# Editing a nanobody against translation initiation factor 1A 1

The target is translation initiation factor 1A 1: MSDDENRGSHDLRMPDDDEVFAVVTNMLGANRVTVRCADGNERTARIPGRMQKRIWIREDDVVLVEPWDWQDEKGDITWRYEKSEADQLREEGRIR

Starting nanobody, numbered sequentially along the chain: EVQLVESGGGLVQAGGSLRLSCVASGIDRLSKQMAWYRQPPGNERDWVATIKNDVTTYADSVKGRFTVSRDNAKNTLYLQMNSLEPEDTATYYCWDARFAIWGQGTLVTVSS

This is the structural model for those sequences.
Amino acid sequence: MSDDENRGSHDLRMPDDDEVFAVVTNMLGANRVTVRCADGNERTARIPGRMQKRIWIREDDVVLVEPWDWQDEKGDITWRYEKSEADQLREEGRIR
Amino acid sequence: EVQLVESGGGLVQAGGSLRLSCVASGIDRLSKQMAWYRQPPGNERDWVATIKNDVTTYADSVKGRFTVSRDNAKNTLYLQMNSLEPEDTATYYCWDARFAIWGQGTLVTVSS
């Protein structure tokens, strides 16, 4: 067991091929937000019900978004980074 | 750790051609969406071209002259640059949309 592999940037969840980093820019109500994605696109993202019960998403949070296959301007939030993780992503230049 | 390394830059006369390469390491295959950017001396980084799956898009200033392609077996993204002009002088960067990372860049200088 290697503790060193589990603490720094190695523990940071990275996007799947269908996911992108994003920043929440506006709260829209009805469990939807506007996000600015690292791929240059602005999208409307849905907060899934499981996350709504456990996680409070706010403006300026860094998240992962999975765009919908048939409607690329929309997507689902799949992950919310904690502040320290978001700070690391910004320090590494992965999101603004 | 995923890394991008560009190569193929150099000095070329106006009207000439160059082919840039971007080799991705630390992953089994290239990400679905990748792009080329360039930074002219003393200027901000400008978008050049994007490939998403098999669909390519280009900045107006390079349409018809530049072509993006990839070789998934080699984990390499290419930028073929034809009919080069002095205004194409810049450091060219490869960018990966999934990991949101940049390569270190390769300098292209186009002389009159």
């Amino acid at each position: 067991m290697s503790d060193d592999e589990n603490r720094g940037s190695h523990d940071l969840r990275m996007p799947d091929d269908d996911e992108v980093f994003a920043v929440v820019t506006n709260m829209l109500g009805a469990n939807r937000v506007t996000v600015r994605c690292a791929d240059g696109n602005e999208r409307t993202a849905r907060i899934p019900g499981r996350m709504q019960k456990r996680i409070w998403i706010r403006e300026d949070d860094v998240v992962l978004v999975e765009p919908w296959d048939w409607q690329d301007e929309k997507g689902d939030i799949t992950w919310r980074y904690e502040k320290s993780e978001a700070d690391q992503l910004r320090e590494e230049g992965r999101i603004r | 750790e995923v890394q991008l390394v560009e190569s193929g830059g150099g000095l070329v006369q106006a009207g000439g051609s160059l082919r840039l390469s971007c080799v991705a390491s630390g992953i089994d295959r290239l990400s679905k969406q990748m792009a080329w950017y360039r930074q002219p001396p003393g200027n901000e980084r400008d978008w050049v071209a994007t490939i998403k799956n098999d669909v390519t898009t280009y900045a107006d200033s390079v349409k018809g002259r530049f072509t993006v392609s990839r070789d998934n077996a080699k984990n390499t993204l290419y930028l073929q640059m034809n009919s080069l002009e002095p205004e194409d002088t810049a450091t060219y960067y490869c960018w990966d949309a999934r990991f949101a990372i940049w390569g270190q860049g390769t300098l292209v200088t186009v002389s009159s």

All structures and binding effects here are computed predictions, and only experiments could confirm them.

## The CDR1 and CDR3 loops

The first variant is S31N, in CDR1, where the binder's Ser31 only grazes target Asp17. It is predicted to destabilize the complex strongly. Asn31 makes the same faint contact, and although binder Arg98 gains a salt bridge to Asp17, binder Lys32 loses its backbone hydrogen bond to that residue. The larger side chain may disturb the loop's placement.

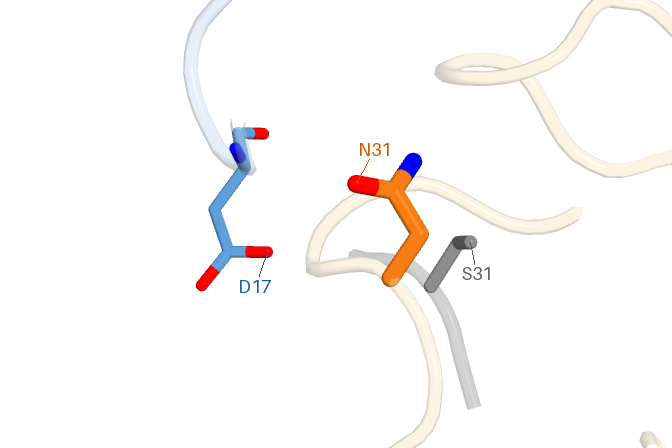
S31N near target Asp17, with the old side chain gray, the new one orange and target residues blue. The close-ups each come from a single predicted structure, whose polar contacts are dashed; the text goes by what most predictions agree on, which may be fewer bonds.

K32I replaces the lysine that, besides making that bond, packs against target Asp17 and forms a salt bridge with target Asp18. This is expected to hurt badly. Ile32 holds no lasting contact, and the Arg98 bridge to Asp17 appears again without compensating. A branched hydrocarbon is probably a poor partner for these carboxylates.

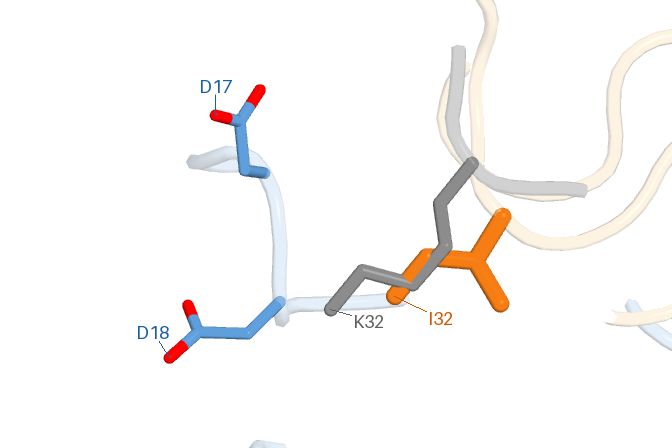
K32I with target Asp17 and Asp18.

In CDR3, Ala100 rests against target Phe21 and Arg94. A100F is predicted to be strongly destabilizing. No reliable bound structure emerges, so the reason is uncertain, but a ring may not fit where a methyl group does.

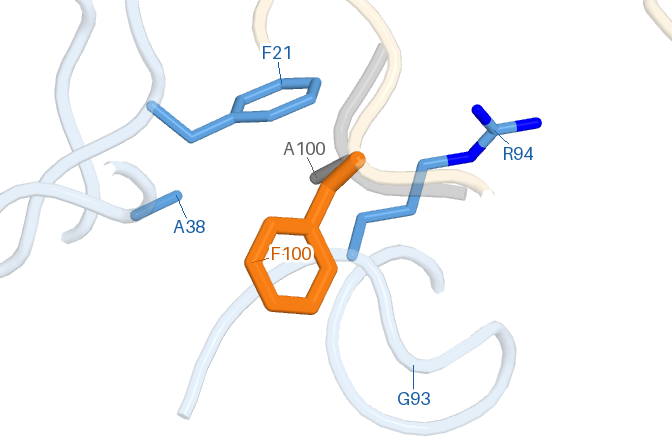
A100F with target Phe21, Ala38, Gly93 and Arg94.

Q33I changes a CDR1 glutamine that just brushes target Asp39. The edit is predicted to stabilize the complex, and this variant becomes the parent, the design on which further edits are made. Ile33 packs against Asp39 and the nanobody shifts. Binder Lys32 now packs on target Asp18, while framework Tyr37 and Arg45 make hydrogen bonds involving the backbone, to target Ala38 and Arg96 respectively. Binder Arg98 leaves target Pro15, and binder Lys52 moves away from the like charge of target Arg43. The benefit probably comes from this whole reseating.

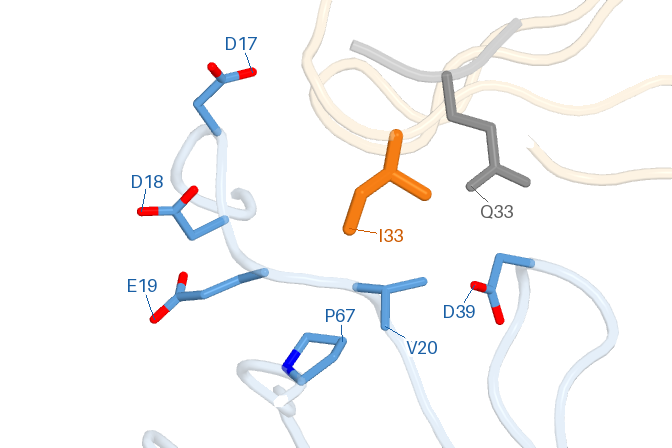
Q33I with target Asp17, Asp18, Glu19, Val20, Asp39 and Pro67.

Ala97 in CDR3 lightly touches target Pro15, Glu19 and Val20. With A97F, the prediction is a large destabilization. Again no pose can be trusted, so crowding is only a guess, though light contact need not mean spare room.

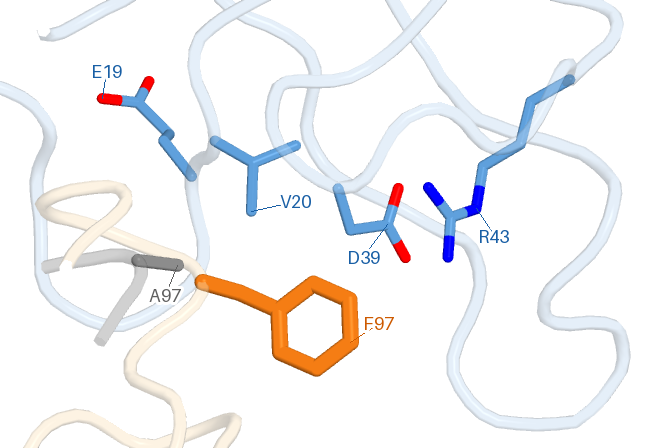
A97F with target Glu19, Val20, Asp39 and Arg43.

F99Y adds a hydroxyl to a CDR3 residue that makes a backbone hydrogen bond to target Arg94. On this parent it is expected to hurt considerably. Tyr99 keeps the bond and binder Tyr37 gains one to the backbone of target Gly40, but binder Arg45 loses target Arg96 and binder Thr57 comes off target Asn41. The local contacts do not explain these distant changes.

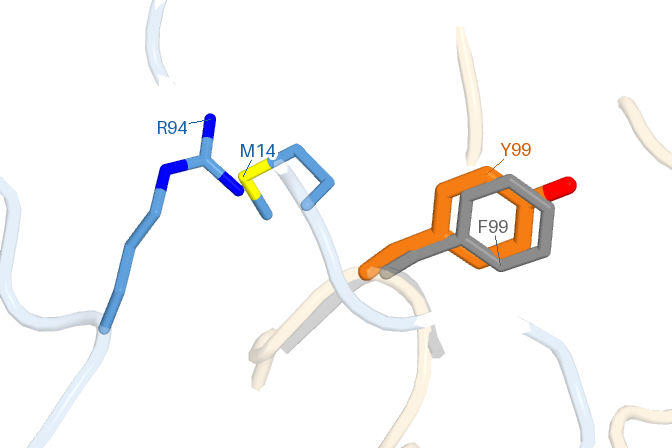
F99Y with target Met14 and Arg94.

## The CDR2 loop

D54S removes the charge from a binder aspartate that has no stable contact with the target. It is expected to help and is carried forward. Ser54 makes no lasting contact either, but nearby Lys52 gains a hydrogen bond to the backbone of target Trp68. Dropping a negative charge may ease repulsion from this acidic target, or free the lysine to reach across.

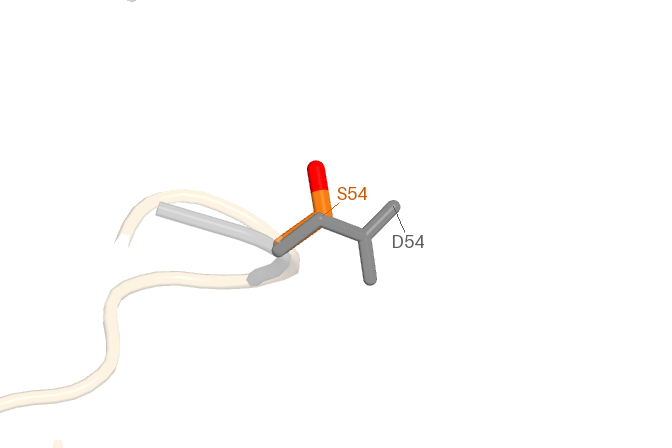
D54S, with no target residue close enough to draw.

K52R then alters that lysine, which also packs on target Pro67 and forms salt bridges with target Asp69 and Asp72. Predicted to stabilize the complex, it joins Q33I and D54S in the parent. Arg52 keeps all these interactions, although it sits near positively charged target Arg43 and binder Lys32 loses a bridge to Asp69. The contacts show no obvious gain, but the broad guanidinium group may engage the carboxylates and backbone with better geometry.

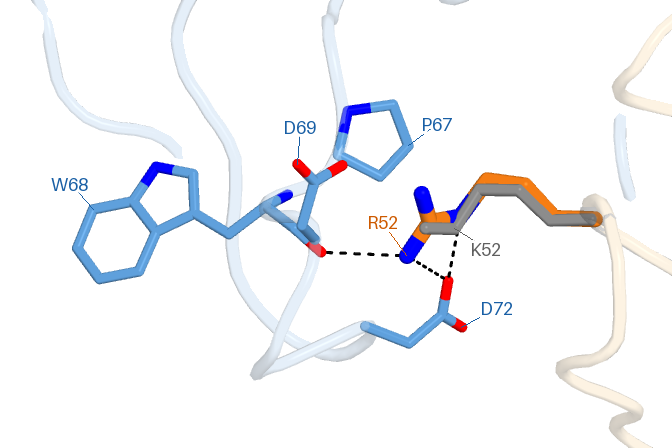
K52R with target Pro67, Trp68, Asp69 and Asp72.

## Around the target's acidic loops

S31E puts an acid in place of the binder serine that skims target Asp17. It is predicted to destabilize the complex. Glu31 touches Asp17 just as lightly, binder Arg98 picks up target Asp16, and Lys32 again loses its backbone hydrogen bond. Repulsion could contribute, but neutral asparagine costs the same bond, so size or loop shape is the likelier common cause.

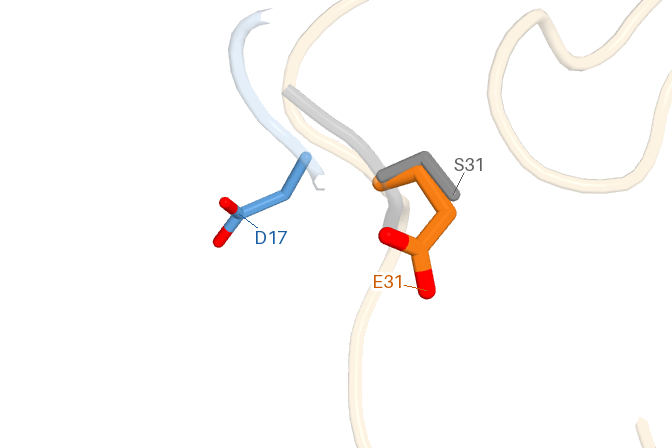
S31E beside target Asp17.

R98K swaps one positive residue for another in CDR3, where Arg98 lies against target Asp17. Predicted stability is essentially unchanged, and the parent keeps arginine. Lys98 packs in the same way, suggesting that either flexible, basic side chain will serve.

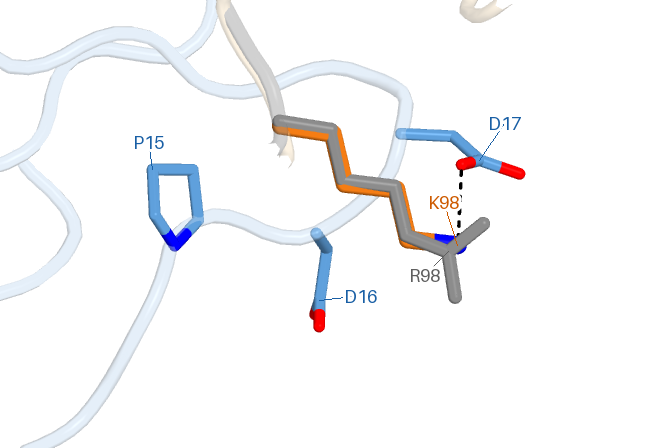
R98K with target Pro15, Asp16 and Asp17.

R52G strips away the binder side chain that reaches target Pro67, Trp68, Asp69 and Asp72. The variant is expected to hurt. Gly52 has no persistent contact, and new packing of binder Ile33 on target Asp18 apparently cannot replace the lost salt bridges and hydrogen bond.

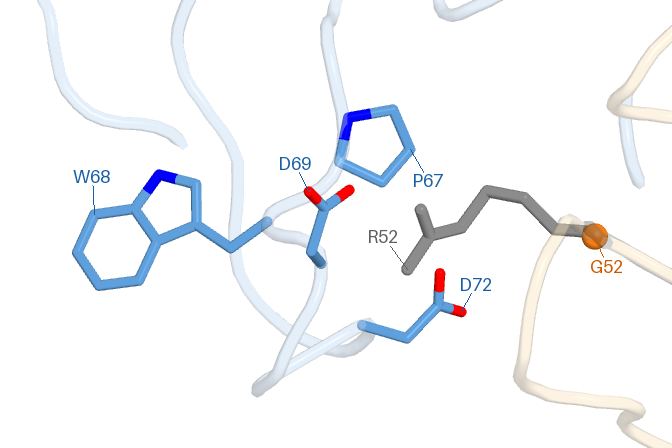
R52G with target Pro67, Trp68, Asp69 and Asp72.

In CDR1, R29H replaces an arginine that forms a salt bridge with target Asp17. The edit is predicted to be about neutral and is not kept. His29 hardly reaches Asp17, so that bridge seems to add little, perhaps because it is exposed to water.

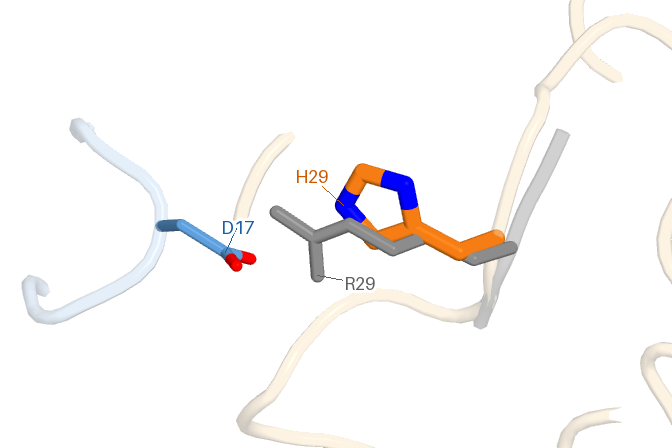
R29H beside target Asp17.

## CDR3 and the neighboring loops

F99Y returns on a parent that now carries D54S and K52R, with Phe99 still bonded through its backbone to target Arg94. This time it is expected neither to help nor to hurt, and phenylalanine stays. Tyr99 retains the bond, binder Lys32 bridges to target Asp69, and binder Arg98 packs on target Asp16. The revised CDR2 may hold the pose more firmly, so an edit's effect can depend on its background.

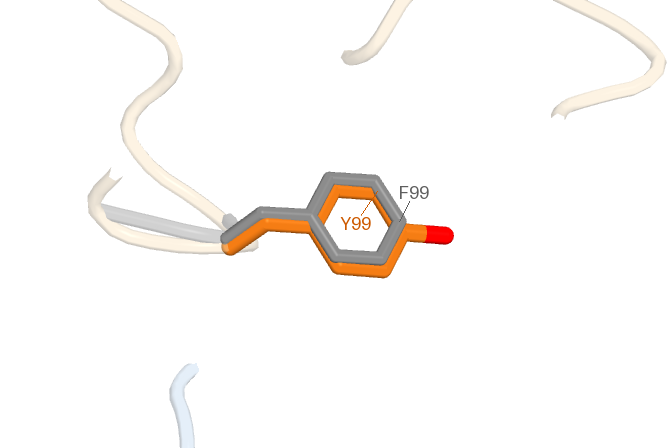
F99Y on the later parent, with no target residue near enough to draw.

R98F puts an aromatic ring where the binder's arginine meets target Asp17. A large destabilization is predicted. Phe98 covers more surface, packing on target Pro15, Asp16 and Asp17, but binder Lys32 loses its backbone hydrogen bond. Binder Ile33 trades target Asp39 for Val20, and binder Ala100 leaves target Phe21. The ring seems to gain its contacts by displacing more useful ones.

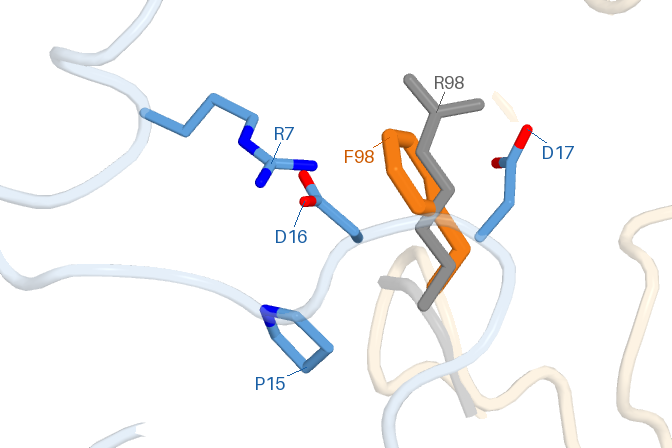
R98F with target Arg7, Pro15, Asp16 and Asp17.

I33L moves the branch point of the CDR1 side chain that packs on target Asp39. This is expected to hurt. Leu33 still touches Asp39 and adds target Val20, so lost contacts are not the explanation. Isoleucine's branching next to the backbone may simply fit this spot better.

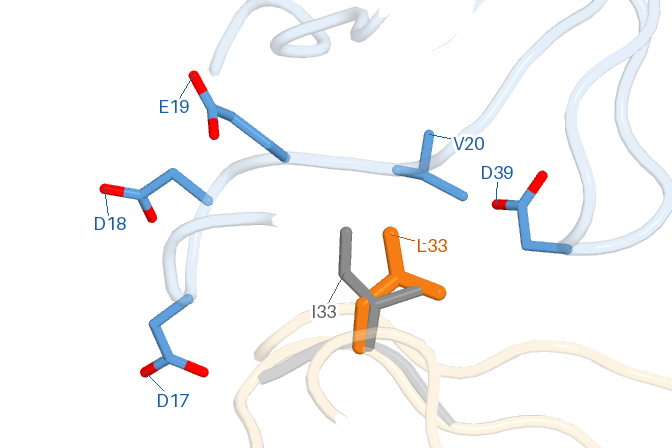
I33L with target Asp17, Asp18, Glu19, Val20 and Asp39.

R52Y exchanges the binder arginine spanning target Pro67, Trp68, Asp69 and Asp72 for tyrosine. It is predicted to destabilize the complex severely. Tyr52 keeps only the packing on Pro67, which binder Ile33 now touches too, and binder Tyr37 bonds to the backbone of target Gly40. Tyrosine fares worse than glycine, perhaps because it loses the same polar interactions while adding bulk that must be accommodated.

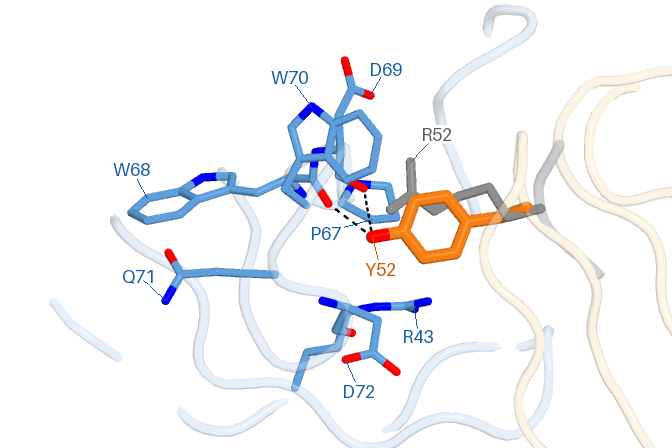
R52Y with target Arg43, Pro67, Trp68, Asp69 and Asp72.

R98Y tries a hydroxyl-bearing ring in place of the CDR3 arginine on target Asp17. It is expected to hurt greatly. Like phenylalanine, Tyr98 spreads over target Pro15, Asp16 and Asp17, and the Lys32 backbone hydrogen bond disappears. An uncharged, rigid ring appears ill suited to this acidic loop, with or without the hydroxyl.

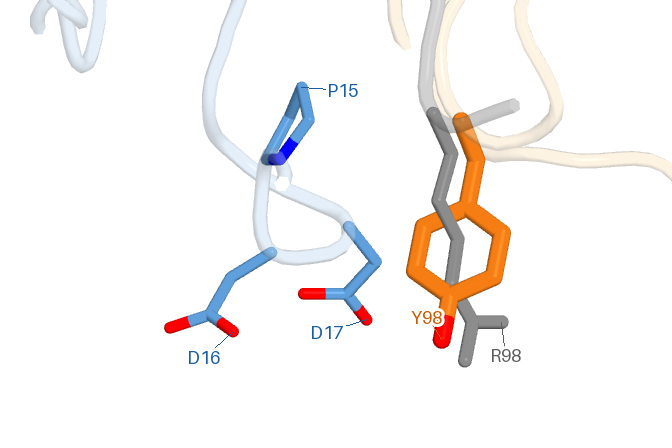
R98Y with target Pro15, Asp16 and Asp17.

## The whole interface

The best design is Q33I/K52R/D54S, with a confidently modelled interface and much better predicted binding than the start: EVQLVESGGGLVQAGGSLRLSCVASGIDRLSKIMAWYRQPPGNERDWVATIRNSVTTYADSVKGRFTVSRDNAKNTLYLQMNSLEPEDTATYYCWDARFAIWGQGTLVTVSS

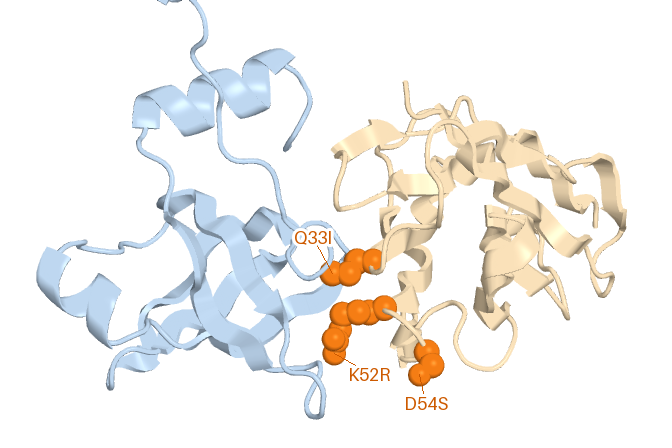
The final complex, with the target pale blue, the binder pale orange and the changed side chains as orange spheres.

The predictions favor long, positive side chains facing the target's acidic loops. Binder position 32 wants lysine against target Asp17 and Asp18, and every variant that loses its backbone hydrogen bond fares worse. Position 52 prefers arginine, reaching target Trp68, Asp69 and Asp72. Position 98 accepts arginine or lysine, while the charge at 29 appears dispensable.

Between those loops, target Asp39 is best met by isoleucine at binder position 33. Binder Tyr37, Trp47, Thr50, Thr57 and Trp95 also engage the target stretch from Ala38 to Asn41, and Arg45, Phe99 and Ala100 hold the target's C-terminal end. Of these, only 99 and 100 are varied, and tyrosine at 99 offers no gain.

Elsewhere the predictions favor small residues: serine at binder positions 31 and 54 and, with less structural evidence, alanine at 97 and 100. They argue against acids at 31 and 54, aromatic rings at 52, 97, 98 and 100, and added packing that comes at the cost of the polar anchors.